Mutations in a nanobody directed against a Flavobacteriales phage tail assembly protein

The site on this target, a phage tail assembly protein from Flavobacteriales, posed a problem of mixed chemistry. Its helices and adjoining loops placed hydrophobic side chains among lysines, glutamates and amides, so a binder had to cover nonpolar surface without leaving polar groups buried and unpaired. All complexes described here were modelled, and all binding outcomes were predicted from those models rather than measured.

Target sequence: MSYDLQALKAQHGNKLSELKFTTSEDQELTFVLKKPTRSVIEAIALLKSDSSKTSKASKIMLANCVVAGPMEELEDGEVYATVLEVVGKLFTKASFEVKKL

Starting nanobody sequence: QVQLQESGGGLVQAGGSLRLSCAASGGTISSYTMAWFRQAPGKAREFAAGISSSGGSTDYEDSVKGRFTISRDNAKNTMYLQMNSLKPEDTAVYYCAAIYSESPGVRLPESFLDYWGKGTQVTVSS

Predicted structure:
Amino acid sequence: MSYDLQALKAQHGNKLSELKFTTSEDQELTFVLKKPTRSVIEAIALLKSDSSKTSKASKIMLANCVVAGPMEELEDGEVYATVLEVVGKLFTKASFEVKKL
Amino acid sequence: QVQLQESGGGLVQAGGSLRLSCAASGGTISSYTMAWFRQAPGKAREFAAGISSSGGSTDYEDSVKGRFTISRDNAKNTMYLQMNSLKPEDTAVYYCAAIYSESPGVRLPESFLDYWGKGTQVTVSS
Repeated sequence: MSYDLQALKAQHGNKLSELKFTTSEDQELTFVLKKPTRSVIEAIALLKSDSSKTSKASKIMLANCVVAGPMEELEDGEVYATVLEVVGKLFTKASFEVKKL
Repeated sequence: QVQLQESGGGLVQAGGSLRLSCAASGGTISSYTMAWFRQAPGKAREFAAGISSSGGSTDYEDSVKGRFTISRDNAKNTMYLQMNSLKPEDTAVYYCAAIYSESPGVRLPESFLDYWGKGTQVTVSS
């Protein structure tokens, strides 16, 4: 898959990540991702107290964070899980130190 | 909880026009990506058109591009589908659907849409 990086940056800003991976069936896939915004995280947080809404939260995350790529391939469980894991890691990369005073 | 209701379907001659409306209640659609899907007799439900929460991005299935126009009025909590130059193959039940998203990516798989209307029948006679 090819994409126009300059067009994507114009629409979404410069903080884009490319995910490229090969499935267990030897299919190579490429997605362009961005970090979830605060509003996306807040929308998901409203859902997490209800375990029946885990799938809804995941879909909201992916709909907002995948800015290019073959969205139809996300019907496959392996592809869905892989992309969701990578998106989750994008917002957990902050370094921090906690010190009790 | 957003609830969606389509209206504006009906019987129309080939070459004619219809405008579908999708009214939302129980919540505002201003942060929602919205789409029209259609299900022709004996076929799977398929994407027809999508629109971003701001209305700034749209996408269309190739068979309707240039003939259908999706739009929204967030102040009226309503989405529209203007269908021109209708063909018998446009005969289907048309569903509006929504998911919370502020992304300009508007062509989403059916399984991603969280909220669905009950559908409105469009029949195009030859």

Residues were numbered sequentially along each chain, not by an antibody scheme. The starting nanobody engaged the target through CDR3, between I99 and Y115. Each mutant was made from the baseline, meaning the best design up to that point, and compared with it.

The first mutant was E102S+P104F, in CDR3. E102 had hydrogen-bonded to target S39 and, through its backbone, to N64, while P104 had rested against target H12. The binder bearing these mutations was predicted to stick far less well than the baseline. No reliable pose emerged. Loss of the glutamate's reach or crowding by the phenyl ring may have contributed, but the two could not be separated.

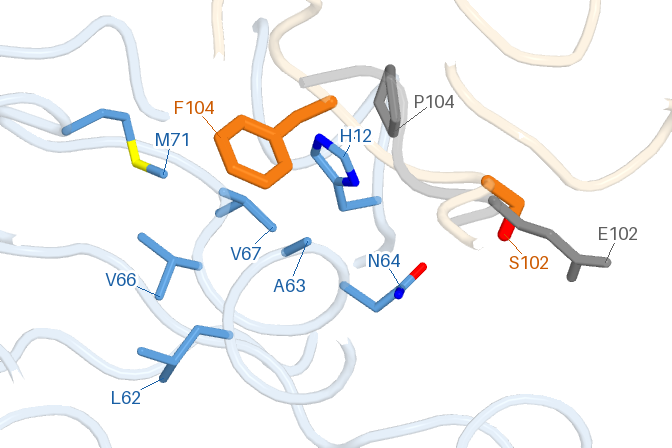
E102S+P104F near target H12, N64 and V66, with old side chains in gray, new ones in orange and target residues in blue. Here and below, any dashes link polar atoms that lie close in one sampled model; a bond that most other predictions lack is treated as absent in the text.

P104K+F112L replaced the same proline and a phenylalanine that had nestled among target K59, L62, L74 and Y80. This variant's predicted affinity was roughly maintained, and the baseline was kept. K104 lay against target Q11 and made a backbone hydrogen bond to it, whereas L112 reached only K59 and L62. Binder S111 lost its backbone bond to K59, but binder I99 and E102 picked up target A63 and T37, respectively. These gains may have offset the losses.

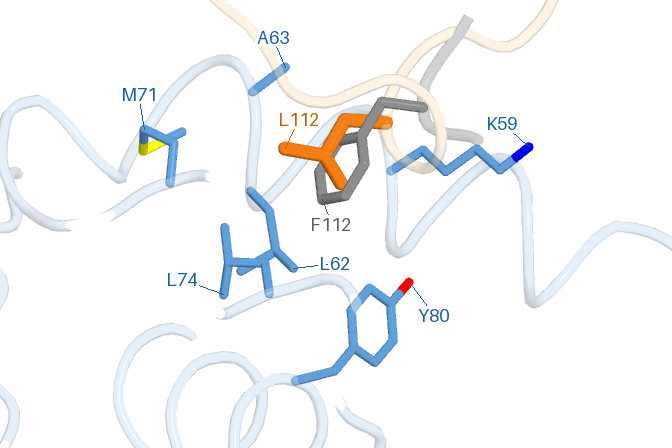
F112L beside target K59, L62, L74 and Y80.

In P109G+Y115F, the proline had lain against target M71 and E75, and the tyrosine had hydrogen-bonded to target K56. Binding was evaluated for the pair, which was predicted to hurt it severely. The complex could not be modelled with confidence. Glycine would loosen the loop and remove packing surface, and phenylalanine lacks tyrosine's hydroxyl, so either could have been responsible.

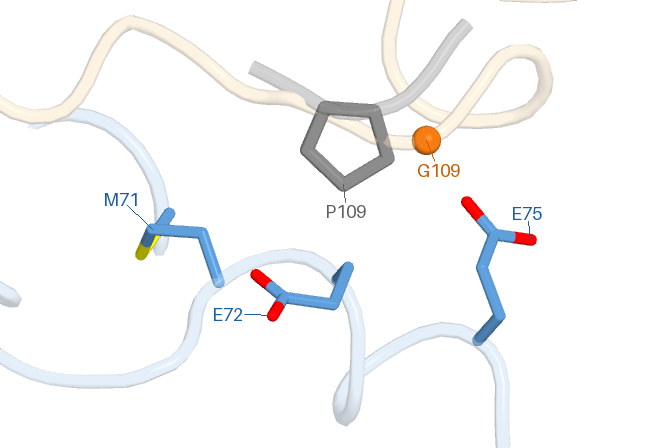
P109G beside target M71, E72 and E75.

E102T+G105N changed the glutamate bonded to target S39 and N64, along with a glycine that had made no consistent contact. The variant's predicted binding outperformed the baseline, and both mutations were carried forward. T102 gave up S39 but kept the backbone bond to N64. N105 hydrogen-bonded to the backbone of V66 in a target loop, and binder P104 now also touched Q11. An amide suits an exposed peptide group and may have added an anchor, although neither mutation was tested alone.

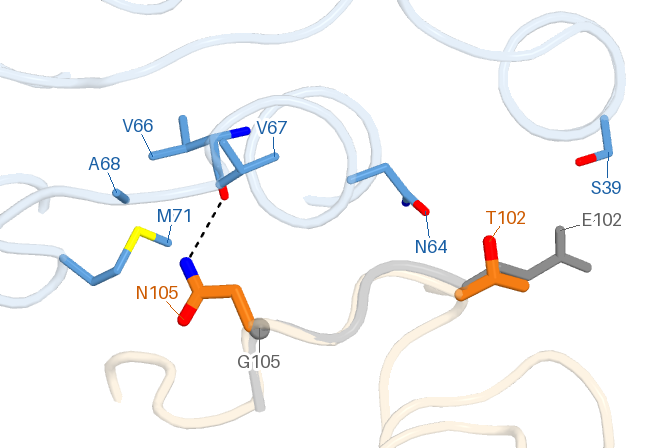
E102T+G105N near target S39, N64 and V66.

P104A removed the ring that now lay against target Q11 and H12. The binder bearing P104A was predicted to stick better than the baseline, and replaced it. A104 kept only the Q11 contact, so added contacts did not explain the gain. Releasing proline's backbone constraint may have let the loop settle more comfortably.

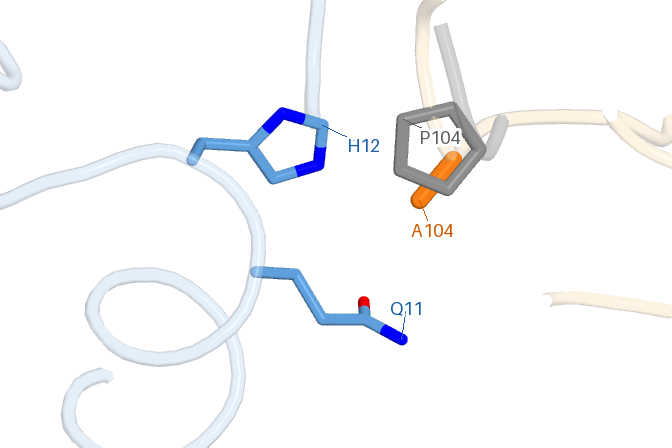
P104A beside target Q11 and H12.

F112N+D114T altered the phenylalanine among target K59, L62, L74 and Y80 and an aspartate lying against target K56. The variant's predicted affinity decreased sharply, and no dependable pose was found. A small amide would probably be a poor match for the leucines, while threonine removed a negative charge beside a lysine. Their separate effects were unresolved.

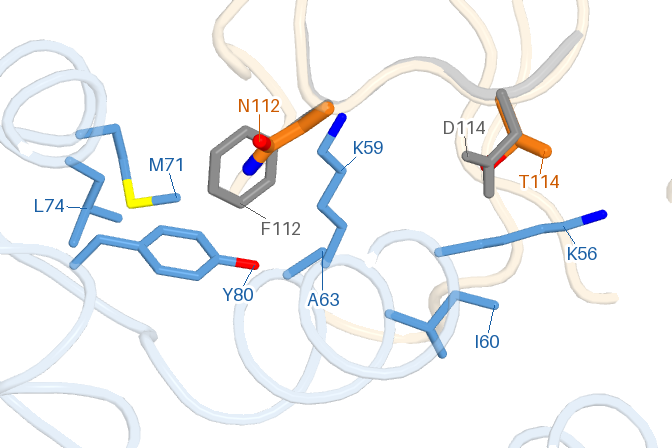
F112N+D114T laid onto the baseline's pose, near target K56, K59, L74 and Y80.

V106P changed a CDR3 valine that had no persistent contact with the target. Binding was evaluated for this mutation, which was predicted to hurt it, and the baseline stood. P106 also stayed clear of the target, although binder S101 and S103 gained hydrogen bonds to the backbone of target A63, and S101 packed against that residue. The contacts did not account for the decline, which may have reflected strain in the loop.

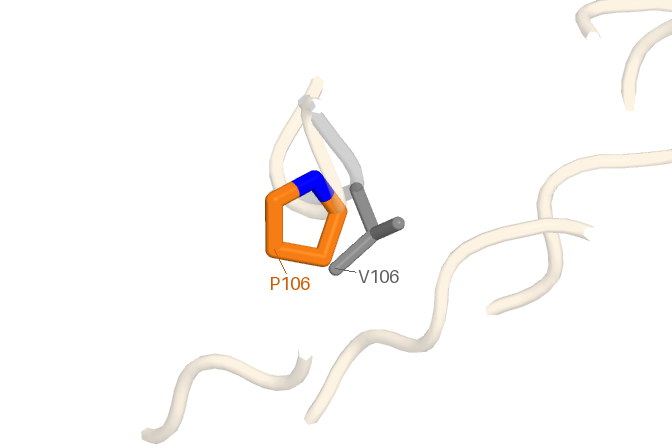
V106P, with no target residue close enough to be drawn.

F112E placed a carboxylate where the ring had met target K59, L62, L74 and Y80. The variant's predicted binding fell far short of the baseline, with no credible pose. This single mutation showed how sensitive the position was. Despite the nearby lysine, the pocket seemed to need nonpolar bulk, and burying a charge against leucines would be costly.

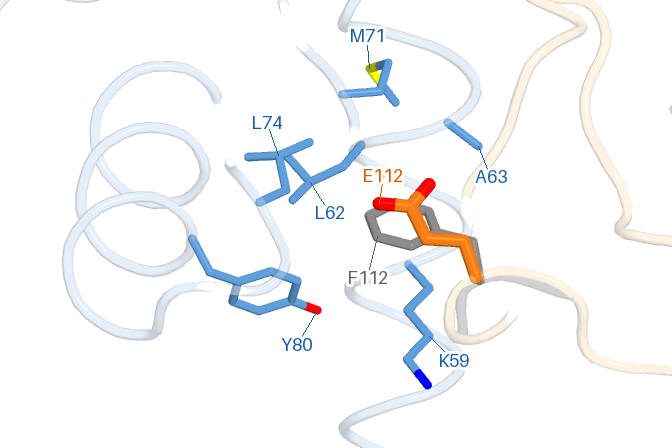
F112E laid onto the baseline's pose, near target K59, L62, L74 and Y80.

V106P+L108I combined the proline substitution at the noncontacting valine with a change to the leucine resting on target A63. The binder bearing both was predicted to stick better than the baseline, and both were carried forward. P106 remained out of contact and I108 stayed on A63. Nearby, binder R107 gained packing against target M71, P109 reached target L74, and the backbone of E110 bonded to target E75. Because V106P alone had been unfavorable, L108I made the difference in this background, perhaps because its β-branched side chain helped seat the stiffened loop. Whether it would help without the proline was not tested.

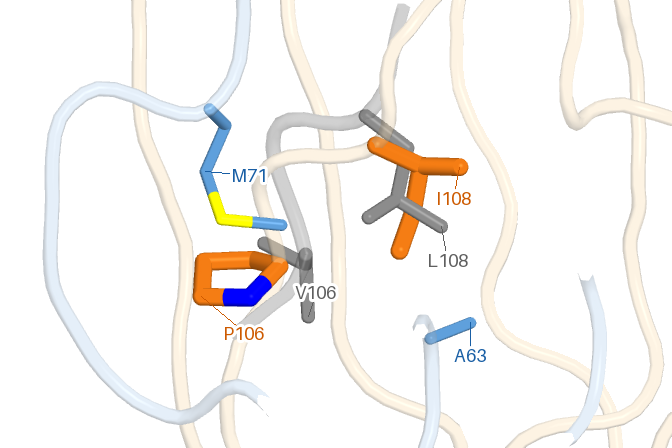
V106P+L108I near target A63 and M71.

P109R+S111K introduced two long cations. P109 had covered target M71, L74 and E75, while S111 had made backbone hydrogen bonds to target K59 and E75 and a side-chain bond to E75. The variant's predicted affinity dropped steeply, and modelling gave no trustworthy pose. Although E75 offered an opposite charge, this closely fitted stretch may have had no room for one or both side chains.

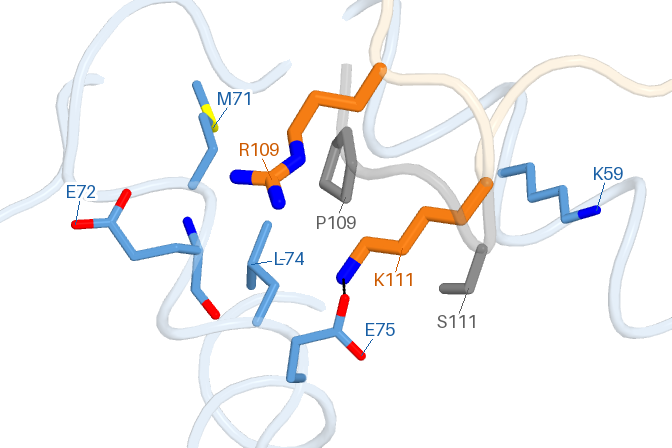
P109R+S111K near target K59, M71, L74 and E75.

Y100K+S111N changed the same serine and a tyrosine that had lain on target A43 and I60, with its backbone bonded to N64. Binding was evaluated for this combination, which was predicted to hurt it greatly. The binder could not be placed reliably. Lysine would cover the nonpolar patch less well than a ring, and asparagine might not reproduce serine's short bond to E75, but neither effect was isolated.

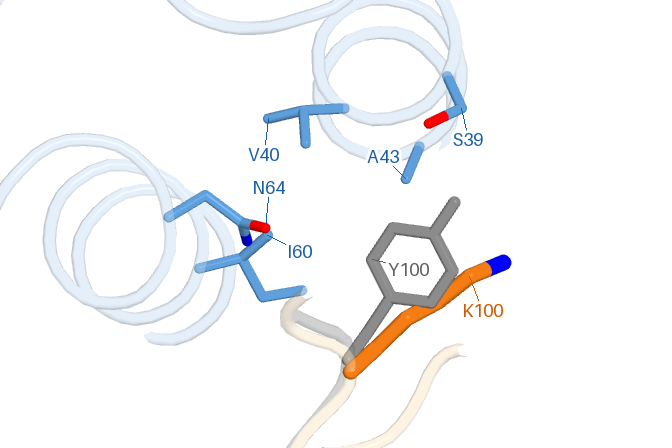
Y100K beside target A43, I60 and N64.

Y100F+N105F removed that tyrosine's hydroxyl and replaced the asparagine, which by then both bonded to the target V66 backbone and touched V67. The variant's predicted binding underperformed the baseline by a wide margin. F100 kept the tyrosine's contacts and added target S39 and V40. F105, however, traded its loop contacts for target M71, and binder R107, I108 and P109 lost their packing on M71, A63 and L74, respectively. This pattern suggested that the ring at 105 had dislodged its neighbors, though Y100F could not be cleared.

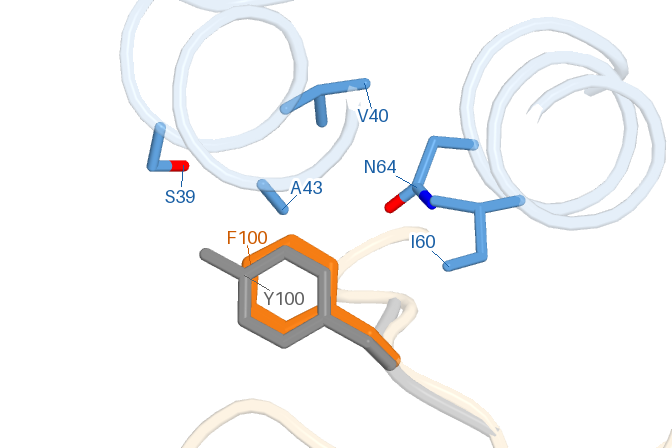
Y100F beside target S39, V40, A43 and I60.

S57N+N105Y changed a CDR2 serine that had only grazed target Q11, together with the asparagine bonded to V66. The binder bearing this pair was predicted to stick much more weakly than the baseline. N57 remained marginal. Y105 spread across target V67, A68, G69 and M71 and bonded to the G69 backbone, but the V66 bond was gone. Binder S101 also lost its bond to target N64, and R107 and I108 came away from M71 and A63. Broader contact at one position had apparently come at the expense of the surrounding loop.

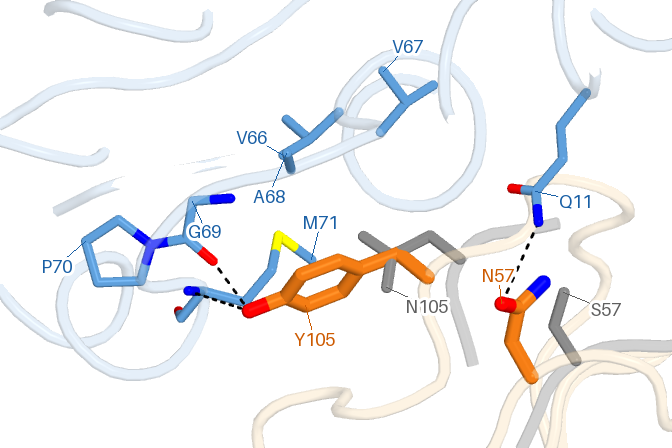
S57N+N105Y near target Q11, V67, A68, G69 and M71.

S111D+F112D put adjacent carboxylates in place of the serine bonded to target K59 and E75 and the phenylalanine in the neighboring pocket. The variant's predicted affinity decreased drastically, and no convincing pose remained. D111 would probably repel E75, while D112 would bring charge to the leucines, as F112E had.

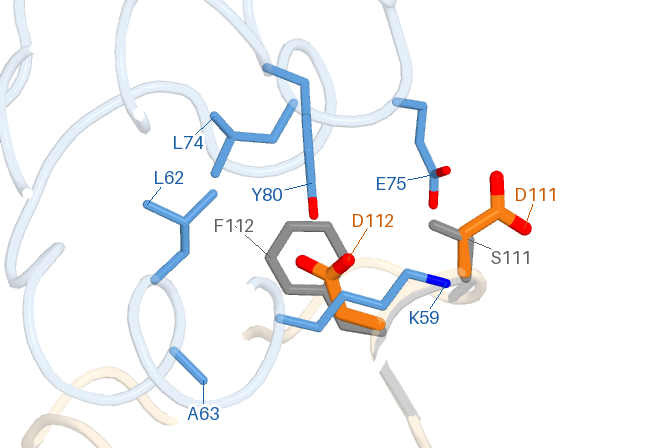
S111D+F112D laid onto the baseline's pose, near target K59, L62, L74 and E75.

N105E+R107N replaced the asparagine on target V66 and V67 and an arginine that had lain along target M71 and formed a salt bridge with E72. Binding was evaluated for these mutations, which were predicted to hurt it badly. E105 shifted to M71, N107 scarcely reached that residue, and the salt bridge disappeared. Binder S103, I108 and P109 lost packing on target N64, A63 and L74, respectively. Glutamate lacks asparagine's side-chain hydrogen-bond donor, and the pair made the loop more negative near E72, so both mutations may have contributed.

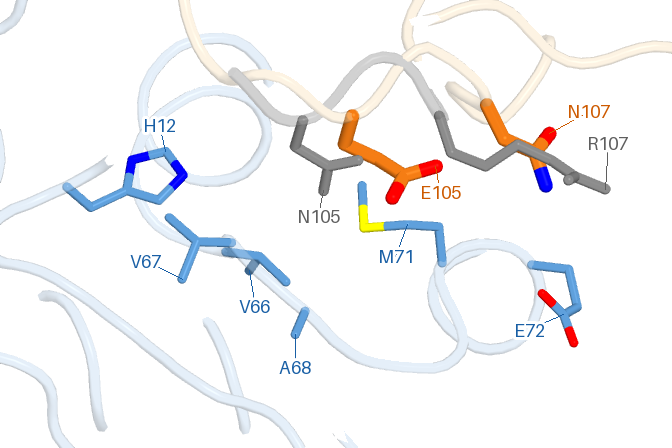
N105E+R107N near target V66, V67, M71 and E72.

F112L, on its own, shortened the side chain lying among target K59, L62, L74 and Y80. The variant's predicted binding was far below that of the baseline. L112 again reached only K59 and L62, and binder N105, R107 and P109 lost packing on target V67, M71 and L74, respectively. Leucine apparently underfilled the pocket. Its earlier tolerance may have depended on the accompanying P104K or on the different starting loop.

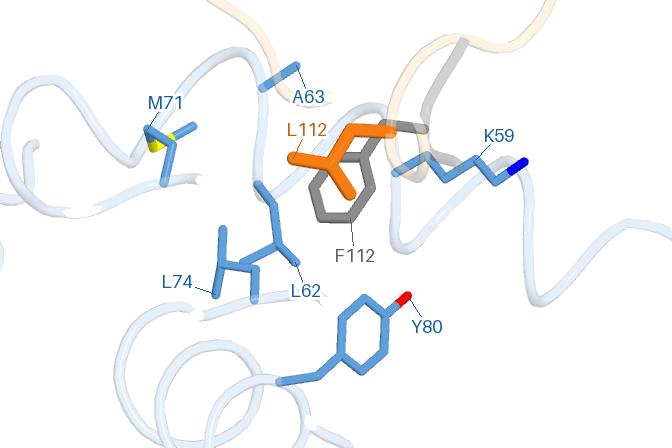
F112L beside target K59, L62, L74 and Y80.

The best design overall was E102T+P104A+G105N+V106P+L108I. It was predicted to bind far better than the starting nanobody, with a confidently modelled interface.

Final nanobody sequence: QVQLQESGGGLVQAGGSLRLSCAASGGTISSYTMAWFRQAPGKAREFAAGISSSGGSTDYEDSVKGRFTISRDNAKNTMYLQMNSLKPEDTAVYYCAAIYSTSANPRIPESFLDYWGKGTQVTVSS

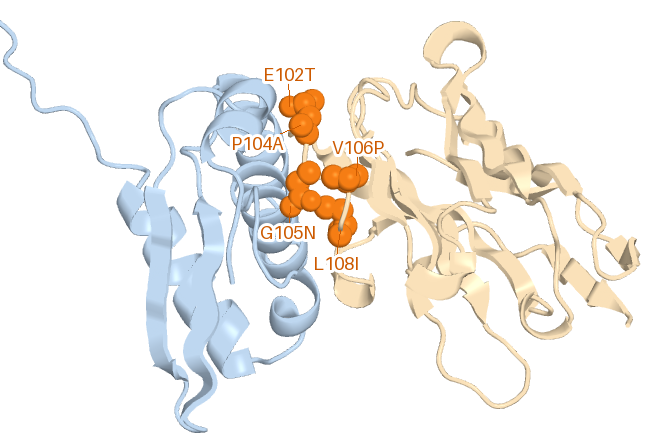
The whole final complex, with the target in pale blue, the binder in pale orange and side chains that differ from the start as orange spheres.

Taken together, the predictions favored a CDR3 that held an aromatic ring, F112, against target K59, L62, L74 and Y80, and a short amide, N105, at the backbone of target V66. Binder I99 and Y100 supplied nonpolar cover around target I60, while S101 and the backbones of Y100 and T102 bonded to target N64. Alanine was preferred to proline at binder position 104, and P106 was favorable only alongside I108. The models also supported retaining a cationic R107 by target E72, a compact P109 on M71 and L74, a small hydroxyl at S111 for E75, and D114 and Y115 by K56, although these were changed only in pairs. The predictions argued against smaller or charged residues at binder position 112, aromatic or acidic residues at 105, and long or charged ones at 109 and 111, and against adding local contacts at the cost of the whole loop's fit.